A binder at this site has to cover exposed phenylalanine and proline rings, find partners for the bare backbone of glycine-rich loops, and fit among charges of both signs. The target is the chloroplastic peptide methionine sulfoxide reductase B2 of Arabidopsis thaliana, and the binder is an antibody Fv. All structures and binding changes come from a computational model that assesses predicted interfaces, and none is measured.

Target: AMGSSAPESVNKPEEEWRAILSPEQFRILRQKGTEYPGTGEYNKVFDDGIYCCAGCGTPLYKSTTKFDSGCGWPAFFDGLPGAITRTPDPDGRRIEITCAACGGHLGHVFKGEGFPTPTDERHCVNSISLKFTPENPTL

Starting Fv: VH: EVQLVQSGAEVKKPGESLKISCKGSGYSFANSFLGWVRQMPGKGLEWMGIILPSESQTRYSPSFQGQVTISADKSITTAYLQWSSLKASDTAMYYCARKPKLPGQMYWGQGTLVTVSS VL: DIVMTQTPLSSPVTLGQPASISCRSSQSLLHPHDNNKLSWLQQRPGQPPRLLIYDASNRASGVPDRFSGSGAGTDFTLKISRVEAEDVGVYYCMQTLKKLYTFGGGTKVEIK

Predicted complex (target, then binder):
Amino acid sequence: AMGSSAPESVNKPEEEWRAILSPEQFRILRQKGTEYPGTGEYNKVFDDGIYCCAGCGTPLYKSTTKFDSGCGWPAFFDGLPGAITRTPDPDGRRIEITCAACGGHLGHVFKGEGFPTPTDERHCVNSISLKFTPENPTL
Amino acid sequence: EVQLVQSGAEVKKPGESLKISCKGSGYSFANSFLGWVRQMPGKGLEWMGIILPSESQTRYSPSFQGQVTISADKSITTAYLQWSSLKASDTAMYYCARKPKLPGQMYWGQGTLVTVSS
Amino acid sequence: DIVMTQTPLSSPVTLGQPASISCRSSQSLLHPHDNNKLSWLQQRPGQPPRLLIYDASNRASGVPDRFSGSGAGTDFTLKISRVEAEDVGVYYCMQTLKKLYTFGGGTKVEIK
């Protein structure tokens, strides 16, 4: 059910990730890359469902938290409980968000921009880090 | 293509209620922010507030908090600006506006002139 | 609130000559991504505003190259290199760092 507070860890050697991920997935999820703005598969998608980690499959975001931020990447105002790990960048200017289960790079979160959402947060996420799954009625 | 089409001009008396509309098309209305802007005669632009229709959440600029109600009906892709009791000082042009998914664009409705006079 | 101060209030200009409009914000508009979140709008007589410049210096689609924006932090400038008759109207700066946007007071450009 959706009430699970933390997903099970998924640990693999980097060579194993390289074998199962596409080159671009590996670059972004494992090497902390960023896709070009406006190019991501999910920029214009607002269908009902769950966005899961493209690397490990862990559910990360519900479609109900997705919004159009105007920034060229998918944006979510909240993650599923325990699904997202936050880590300040070394320079202290941005906060990285990663999949809590596998450590896959998702993007960055910004707070306090004035959005009329429950959290006033913008999880700015690379589309290639995500895999959309239609609504999960049995979870 | 994105369009914002507003309701027609209104002539009202002080104390009357009013609800004007802005119909959006060509984009995901429910998941996109929409704002309202006032322009008093001969004056500049004032941002009144912003709504995200999917959450029915609004934020108002301080001078408009409690003065107007911003709402939306997702099923007909329409946002509203509403007064419970108009004042003569509410006489102005009102625009709805949207800053879309691409950073180099901004869409404006054609404006709704509201005239409030005794 | 971020206060936007715009000068001059009026800019009468001879046709074909340059115009320059200044905008100052009460706090830095630099976003953590190093983008300066300042836009310029044009409002021709009887029309809704339209976007001219975003992120301080980028022209919006369809905007002629005689319009240019510059500046960073708290100080920004819009320039029109050669004013044409169609450029008559009021120009506004607008901060977009916070989503409750705020506008400058406007600068009227007119042909003298």

HC and LC mark the binder's heavy and light chains, numbered sequentially, and residues without a prefix belong to the target. Each trial is compared with the parent, the best design so far.

## Trial 1

Carrying HC K101Q, the modeled complex appears far more stable than the parent. The lysine, in CDR-H3, lies against the like-charged K44. Glutamine instead rests on D68 and G72 and hydrogen-bonds to the backbone from G70 to W73, while HC K99 gains a bond to the G70 backbone. Relief of repulsion and better backbone pairing probably both contribute. This variant becomes the parent.

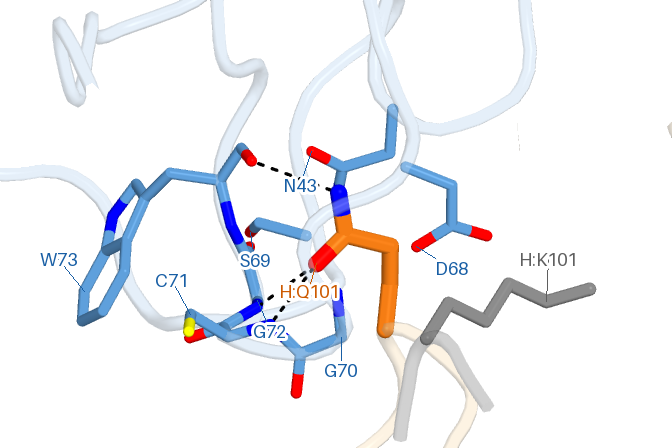
HC K101Q beside target D68 to W73, with the old side chain gray, the new one orange and target residues blue. The close-ups each come from a single predicted structure, whose polar contacts are dashed; only those that persist from model to model count as bonds in the text.

## Trial 2

The HC F33Y + HC R59L variant is predicted to bind far worse. In the parent, both residues contact F115, and the CDR-H2 arginine also touches P116 and hydrogen-bonds to the F115 backbone. Leucine cannot make that bond, but the variant has no reliable pose, and the two effects cannot be separated here.

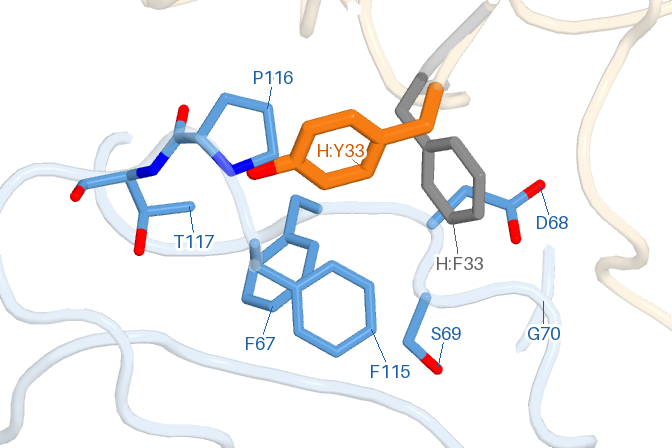
HC F33Y, laid onto the parent's pose, near target F67, F115 and P116.

## Trial 3

As a result of HC N31K + HC F33L, predicted affinity increases. In CDR-H1, lysine keeps the asparagine's contact with F46 and its backbone pairing with D68, and adds a hydrogen bond to the K66 backbone. Leucine meets both F115 and P116, where the parent's phenylalanine meets only F115. Either replacement could account for the gain, and both are carried forward.

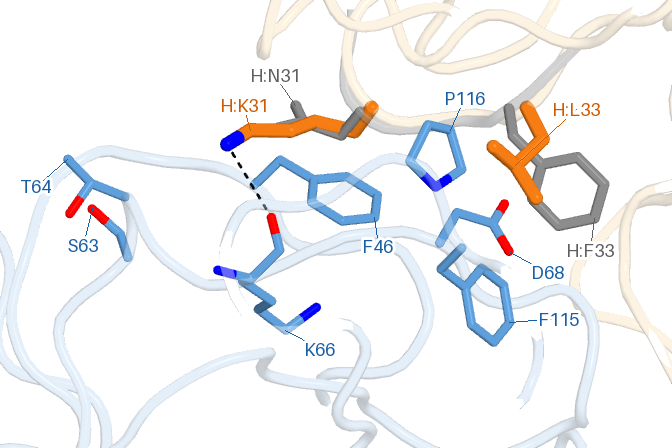
HC N31K + HC F33L with target F46, K66, D68, F115 and P116.

## Trial 4

Modeled next is HC S28W + HC K31D, which appears to impair binding severely. Both parent residues lie against F46, and HC K31 bonds to the backbone of K66 and D68. The variant cannot be placed with confidence. Tryptophan may crowd F46, or aspartate may suffer from bringing negative charge near D68.

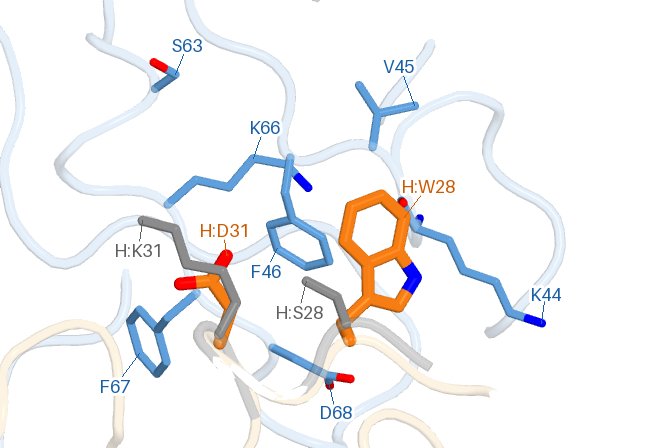
HC S28W + HC K31D, laid onto the parent's pose, near target F46, K66 and D68.

## Trial 5

The predicted outcome of HC S32P + HC L33I is a large loss of engagement. The parent's serine hydrogen-bonds to D68, and its leucine covers F115 and P116. No dependable pose emerges for the variant. Proline cannot donate a hydrogen bond and may distort CDR-H1, although isoleucine could share the blame.

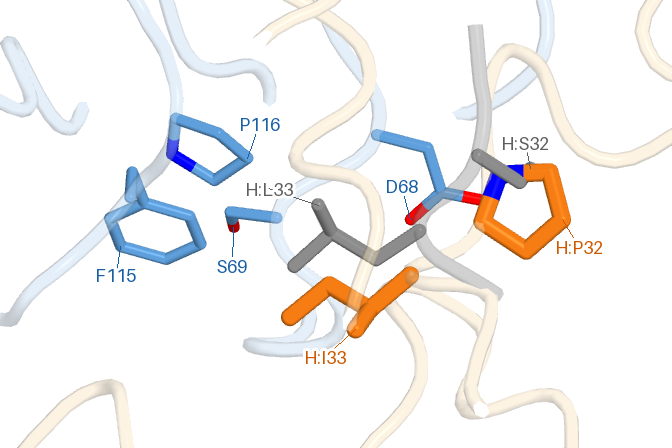
HC S32P + HC L33I, laid onto the parent's pose, near target D68, F115 and P116.

## Trial 6

With HC E55V + HC Q101S applied, binding is predicted to be enhanced. Valine keeps the CDR-H2 contact with F77 and plausibly suits that ring better than a carboxylate does. Serine gives up the glutamine's hydrogen bonds and only grazes the loop around G70, so those bonds seem dispensable. Elsewhere, HC K31 gains a bond to the S63 backbone and HC Q57 reaches P118. The pair enters the parent, with the credit unresolved.

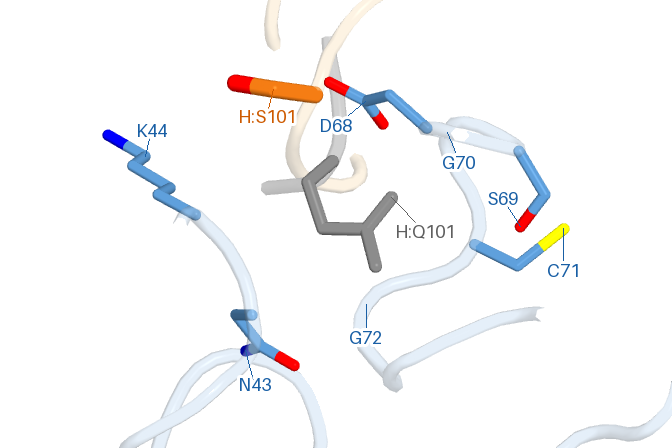
HC Q101S near target K44, D68, G70 and G72.

## Trial 7

Carrying HC I50T + HC S101T, the modeled complex appears about as stable as the parent. HC T50 retains the isoleucine's contact with P116. HC T101 engages more than serine does, touching K44 and hydrogen-bonding to D68 and G72. The added contacts bring no evident benefit, and the parent stands.

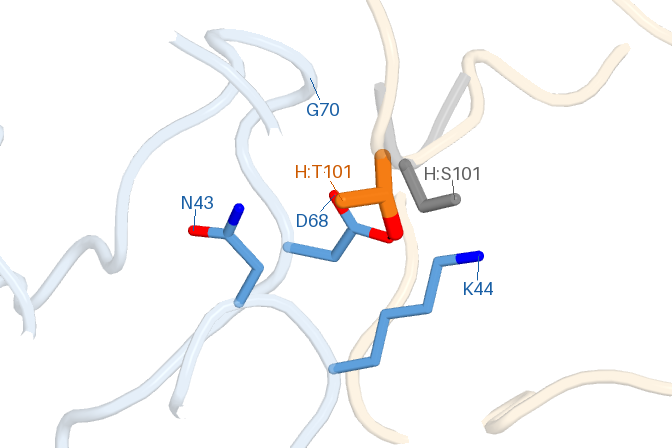
HC S101T near target K44, D68 and G70.

## Trial 8

The HC I51V variant is predicted to bind much as the parent does. Either side chain at this CDR-H2 position only brushes P116, so removing a methyl group presumably matters little.

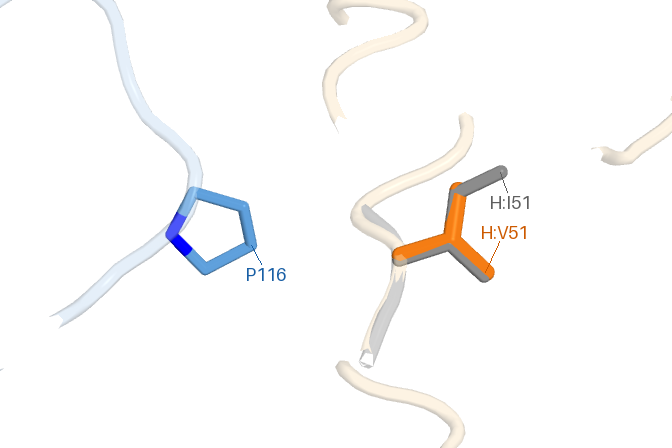
HC I51V near target P116.

## Trial 9

After HC Q57R + LC H31D, predicted affinity holds. Arginine lies along P116, T117 and P118, as glutamine does. In CDR-L1, aspartate loses the histidine's contact with F110 and its hydrogen bonds to E113 and R122. Either these contribute little or the arginine offsets their loss.

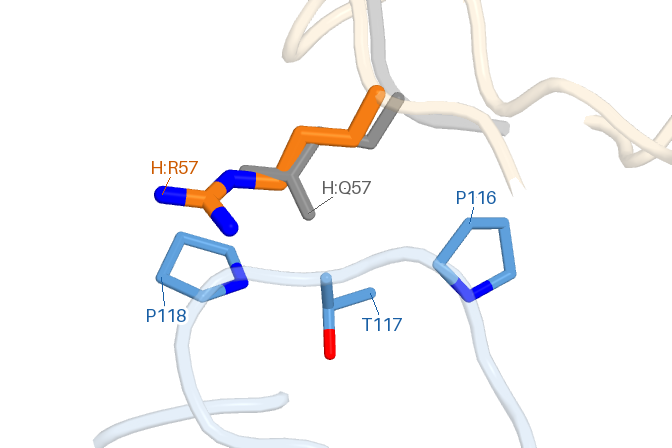
HC Q57R alongside target P116, T117 and P118.

## Trial 10

The replacement modeled here is HC V55L, and it appears to leave binding unaffected. Leucine keeps the valine's contact with F77 and extends to T117, while HC Q57 loses P118. Both aliphatic side chains seem adequate, and valine stays.

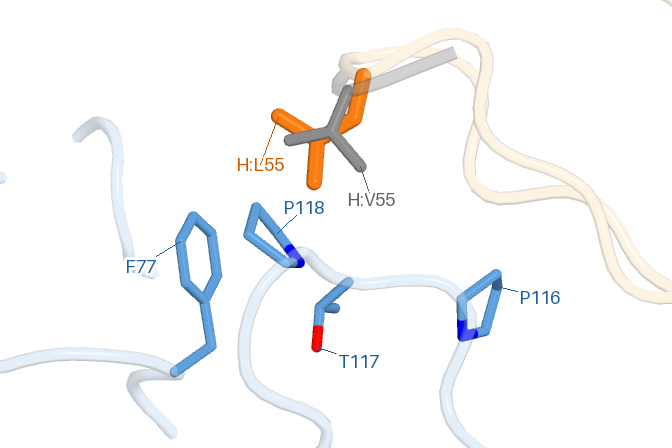
HC V55L near target F77, T117 and P118.

## Trial 11

The predicted outcome of HC L33T + LC K99G is essentially no change in engagement. Threonine keeps P116 but loses F115, and HC Q57 leaves T117. In CDR-L3, glycine gives up the lysine's contacts with G114 and F115 yet retains the backbone bond to E113, which needs no side chain. Some packing around F115 thus appears expendable.

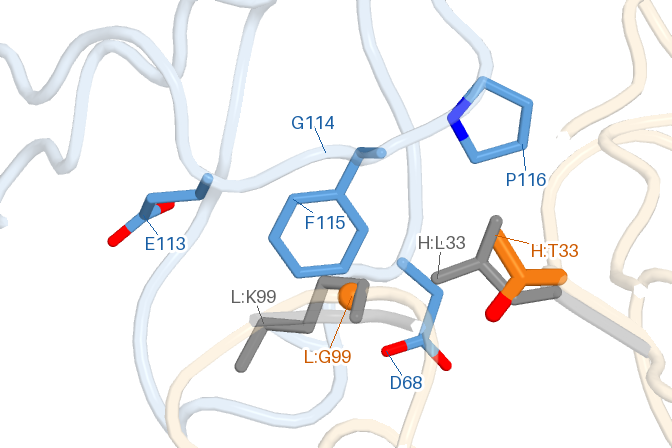
HC L33T + LC K99G with target E113 to P116.

## Trial 12

With HC S101R + HC P103Y applied, binding is expected to be maintained. Both parent residues only skim the target. Arginine returns positive charge to the vicinity of K44 but forms a salt bridge with D68, which may compensate. Tyrosine scarcely reaches P37. HC L102 gains contact with P37 and HC K99 bonds to the S69 backbone, while LC D34 loses its salt bridge with R93.

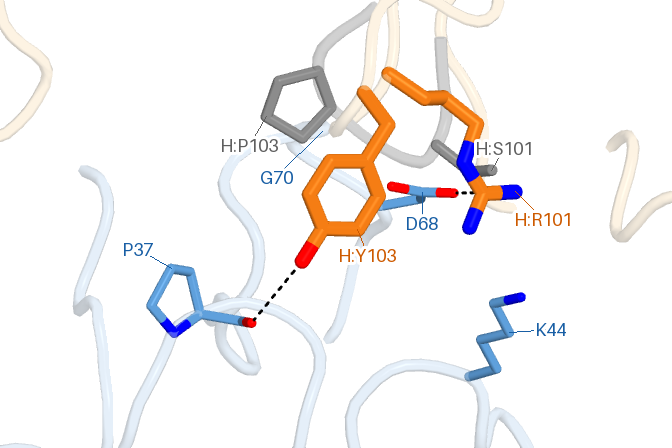
HC S101R + HC P103Y near target P37, K44 and D68, with the parent laid onto the new pose.

## Trial 13

Carrying LC D34N, the complex is predicted to be about as stable as the parent. The CDR-L1 salt bridge with R93 becomes a hydrogen bond, suggesting that a neutral polar partner is enough for this arginine.

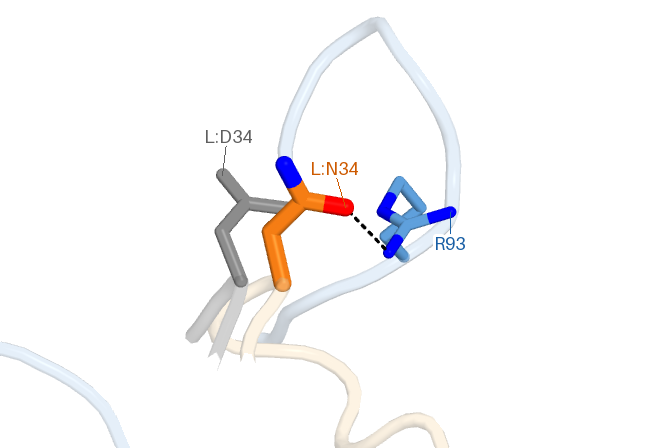
LC D34N beside target R93.

## Trial 14

For the HC L33Y + HC P100R variant, computed binding is about the same. Tyrosine keeps the leucine's contacts with F115 and P116 and adds S69. Arginine replaces a proline that hardly meets the target and puts like charge near K44. HC L52 gains P116, while HC K31 loses its bond to K66. Tolerance of tyrosine here points toward HC R59L as the liability in trial 2, although the backgrounds differ.

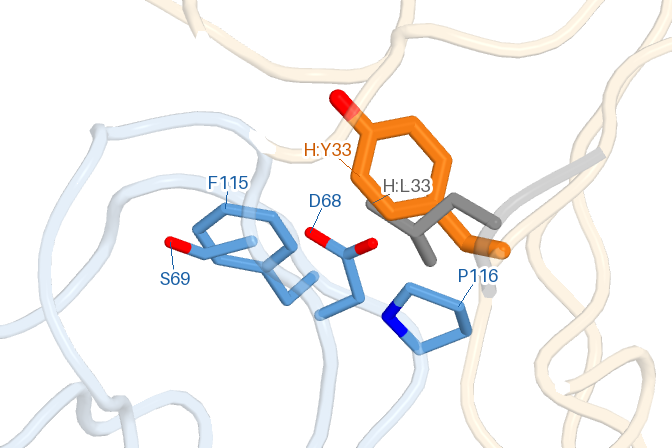
HC L33Y near target S69, F115 and P116.

## Trial 15

Following LC L97H + LC K98H, predicted affinity stays level. LC position 97 remains at the fringe of E113. LC H98 loses the lysine's hydrogen bond to the G112 backbone, keeps contact with E113 and adds G114, possibly an even exchange.

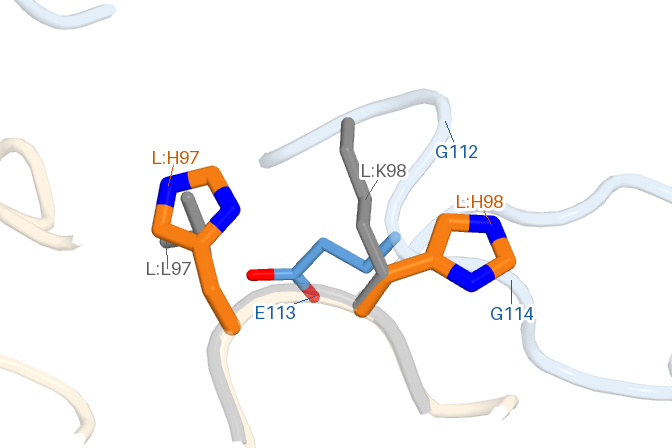
LC L97H + LC K98H with target G112, E113 and G114.

## Trial 16

Modeled in this case is LC P32A, which appears to make little difference to binding. The CDR-L1 proline rests against R94 and F110, whereas alanine reaches only R94. The lost ring contact therefore seems minor.

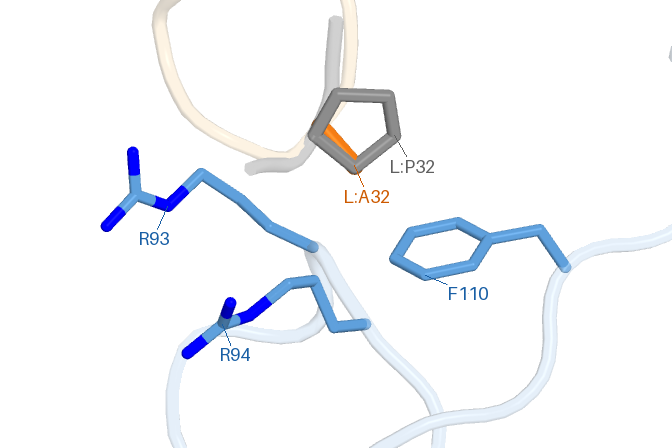
LC P32A near target R93, R94 and F110.

## Trial 17

The predicted outcome of HC P100G is improved engagement. Glycine, like proline, makes only glancing contact with D68 and G70, but the neighboring HC S101 gains a hydrogen bond to D68. A freer backbone may let CDR-H3 settle more comfortably against the target. The bond alone is an incomplete explanation, since HC T101 also bonds to D68 in trial 7 without a net gain. The replacement is kept.

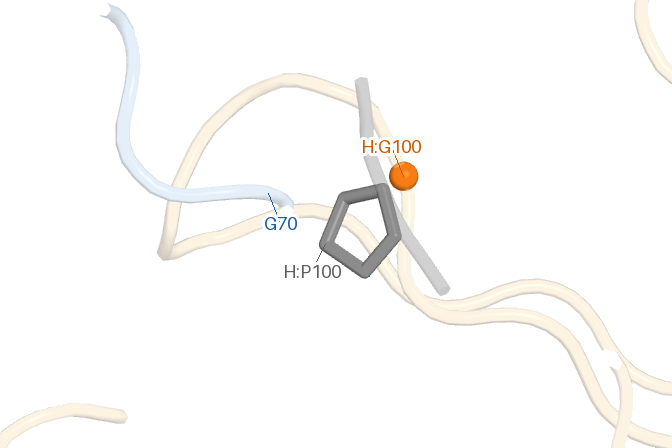
HC P100G near target G70.

## The resulting design

The best design is that of trial 17, which is predicted to bind far better than the start. It differs from the start by HC N31K + HC F33L + HC E55V + HC P100G + HC K101S.

Final Fv: VH: EVQLVQSGAEVKKPGESLKISCKGSGYSFAKSLLGWVRQMPGKGLEWMGIILPSVSQTRYSPSFQGQVTISADKSITTAYLQWSSLKASDTAMYYCARKGSLPGQMYWGQGTLVTVSS VL: DIVMTQTPLSSPVTLGQPASISCRSSQSLLHPHDNNKLSWLQQRPGQPPRLLIYDASNRASGVPDRFSGSGAGTDFTLKISRVEAEDVGVYYCMQTLKKLYTFGGGTKVEIK

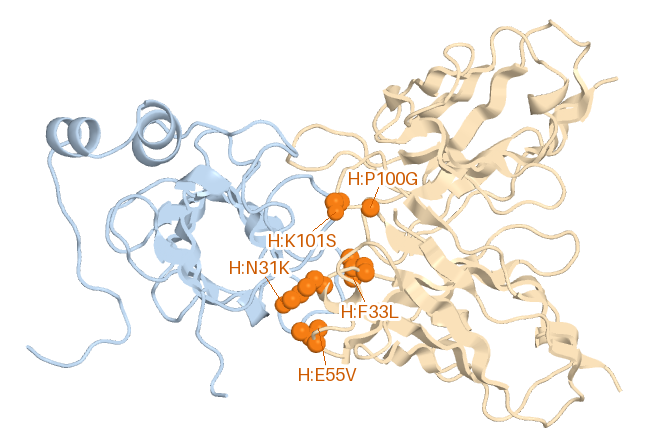
The final complex, with the target pale blue, the binder pale orange and side chains that differ from the start as orange spheres.

## What the target asks of a binder

The predictions favor an interface carried mainly by the heavy chain. In CDR-H1, they favor HC K31 against F46 and the nearby backbone, together with HC L33 on F115 and P116, where threonine and tyrosine also pass in combination with other replacements. In CDR-H2, they support an aliphatic residue at HC 55 against F77 and retention of HC R59, which bonds to the F115 backbone and pairs with D120. In CDR-H3, where HC R98 pairs with D68, they favor glycine at HC 100 and a small hydroxyl side chain at HC 101. The light chain, facing R93, F110 and E113, tolerates every replacement tried.

Positive charge near K44 is best avoided: lysine at HC 101 is strongly disfavored, and variants with arginine at HC 100 or 101 gain nothing. The large predicted losses all come from paired replacements, so the remaining cautions are inferences: bulk at HC 28, an acid at HC 31, proline at HC 32 and removal of HC R59.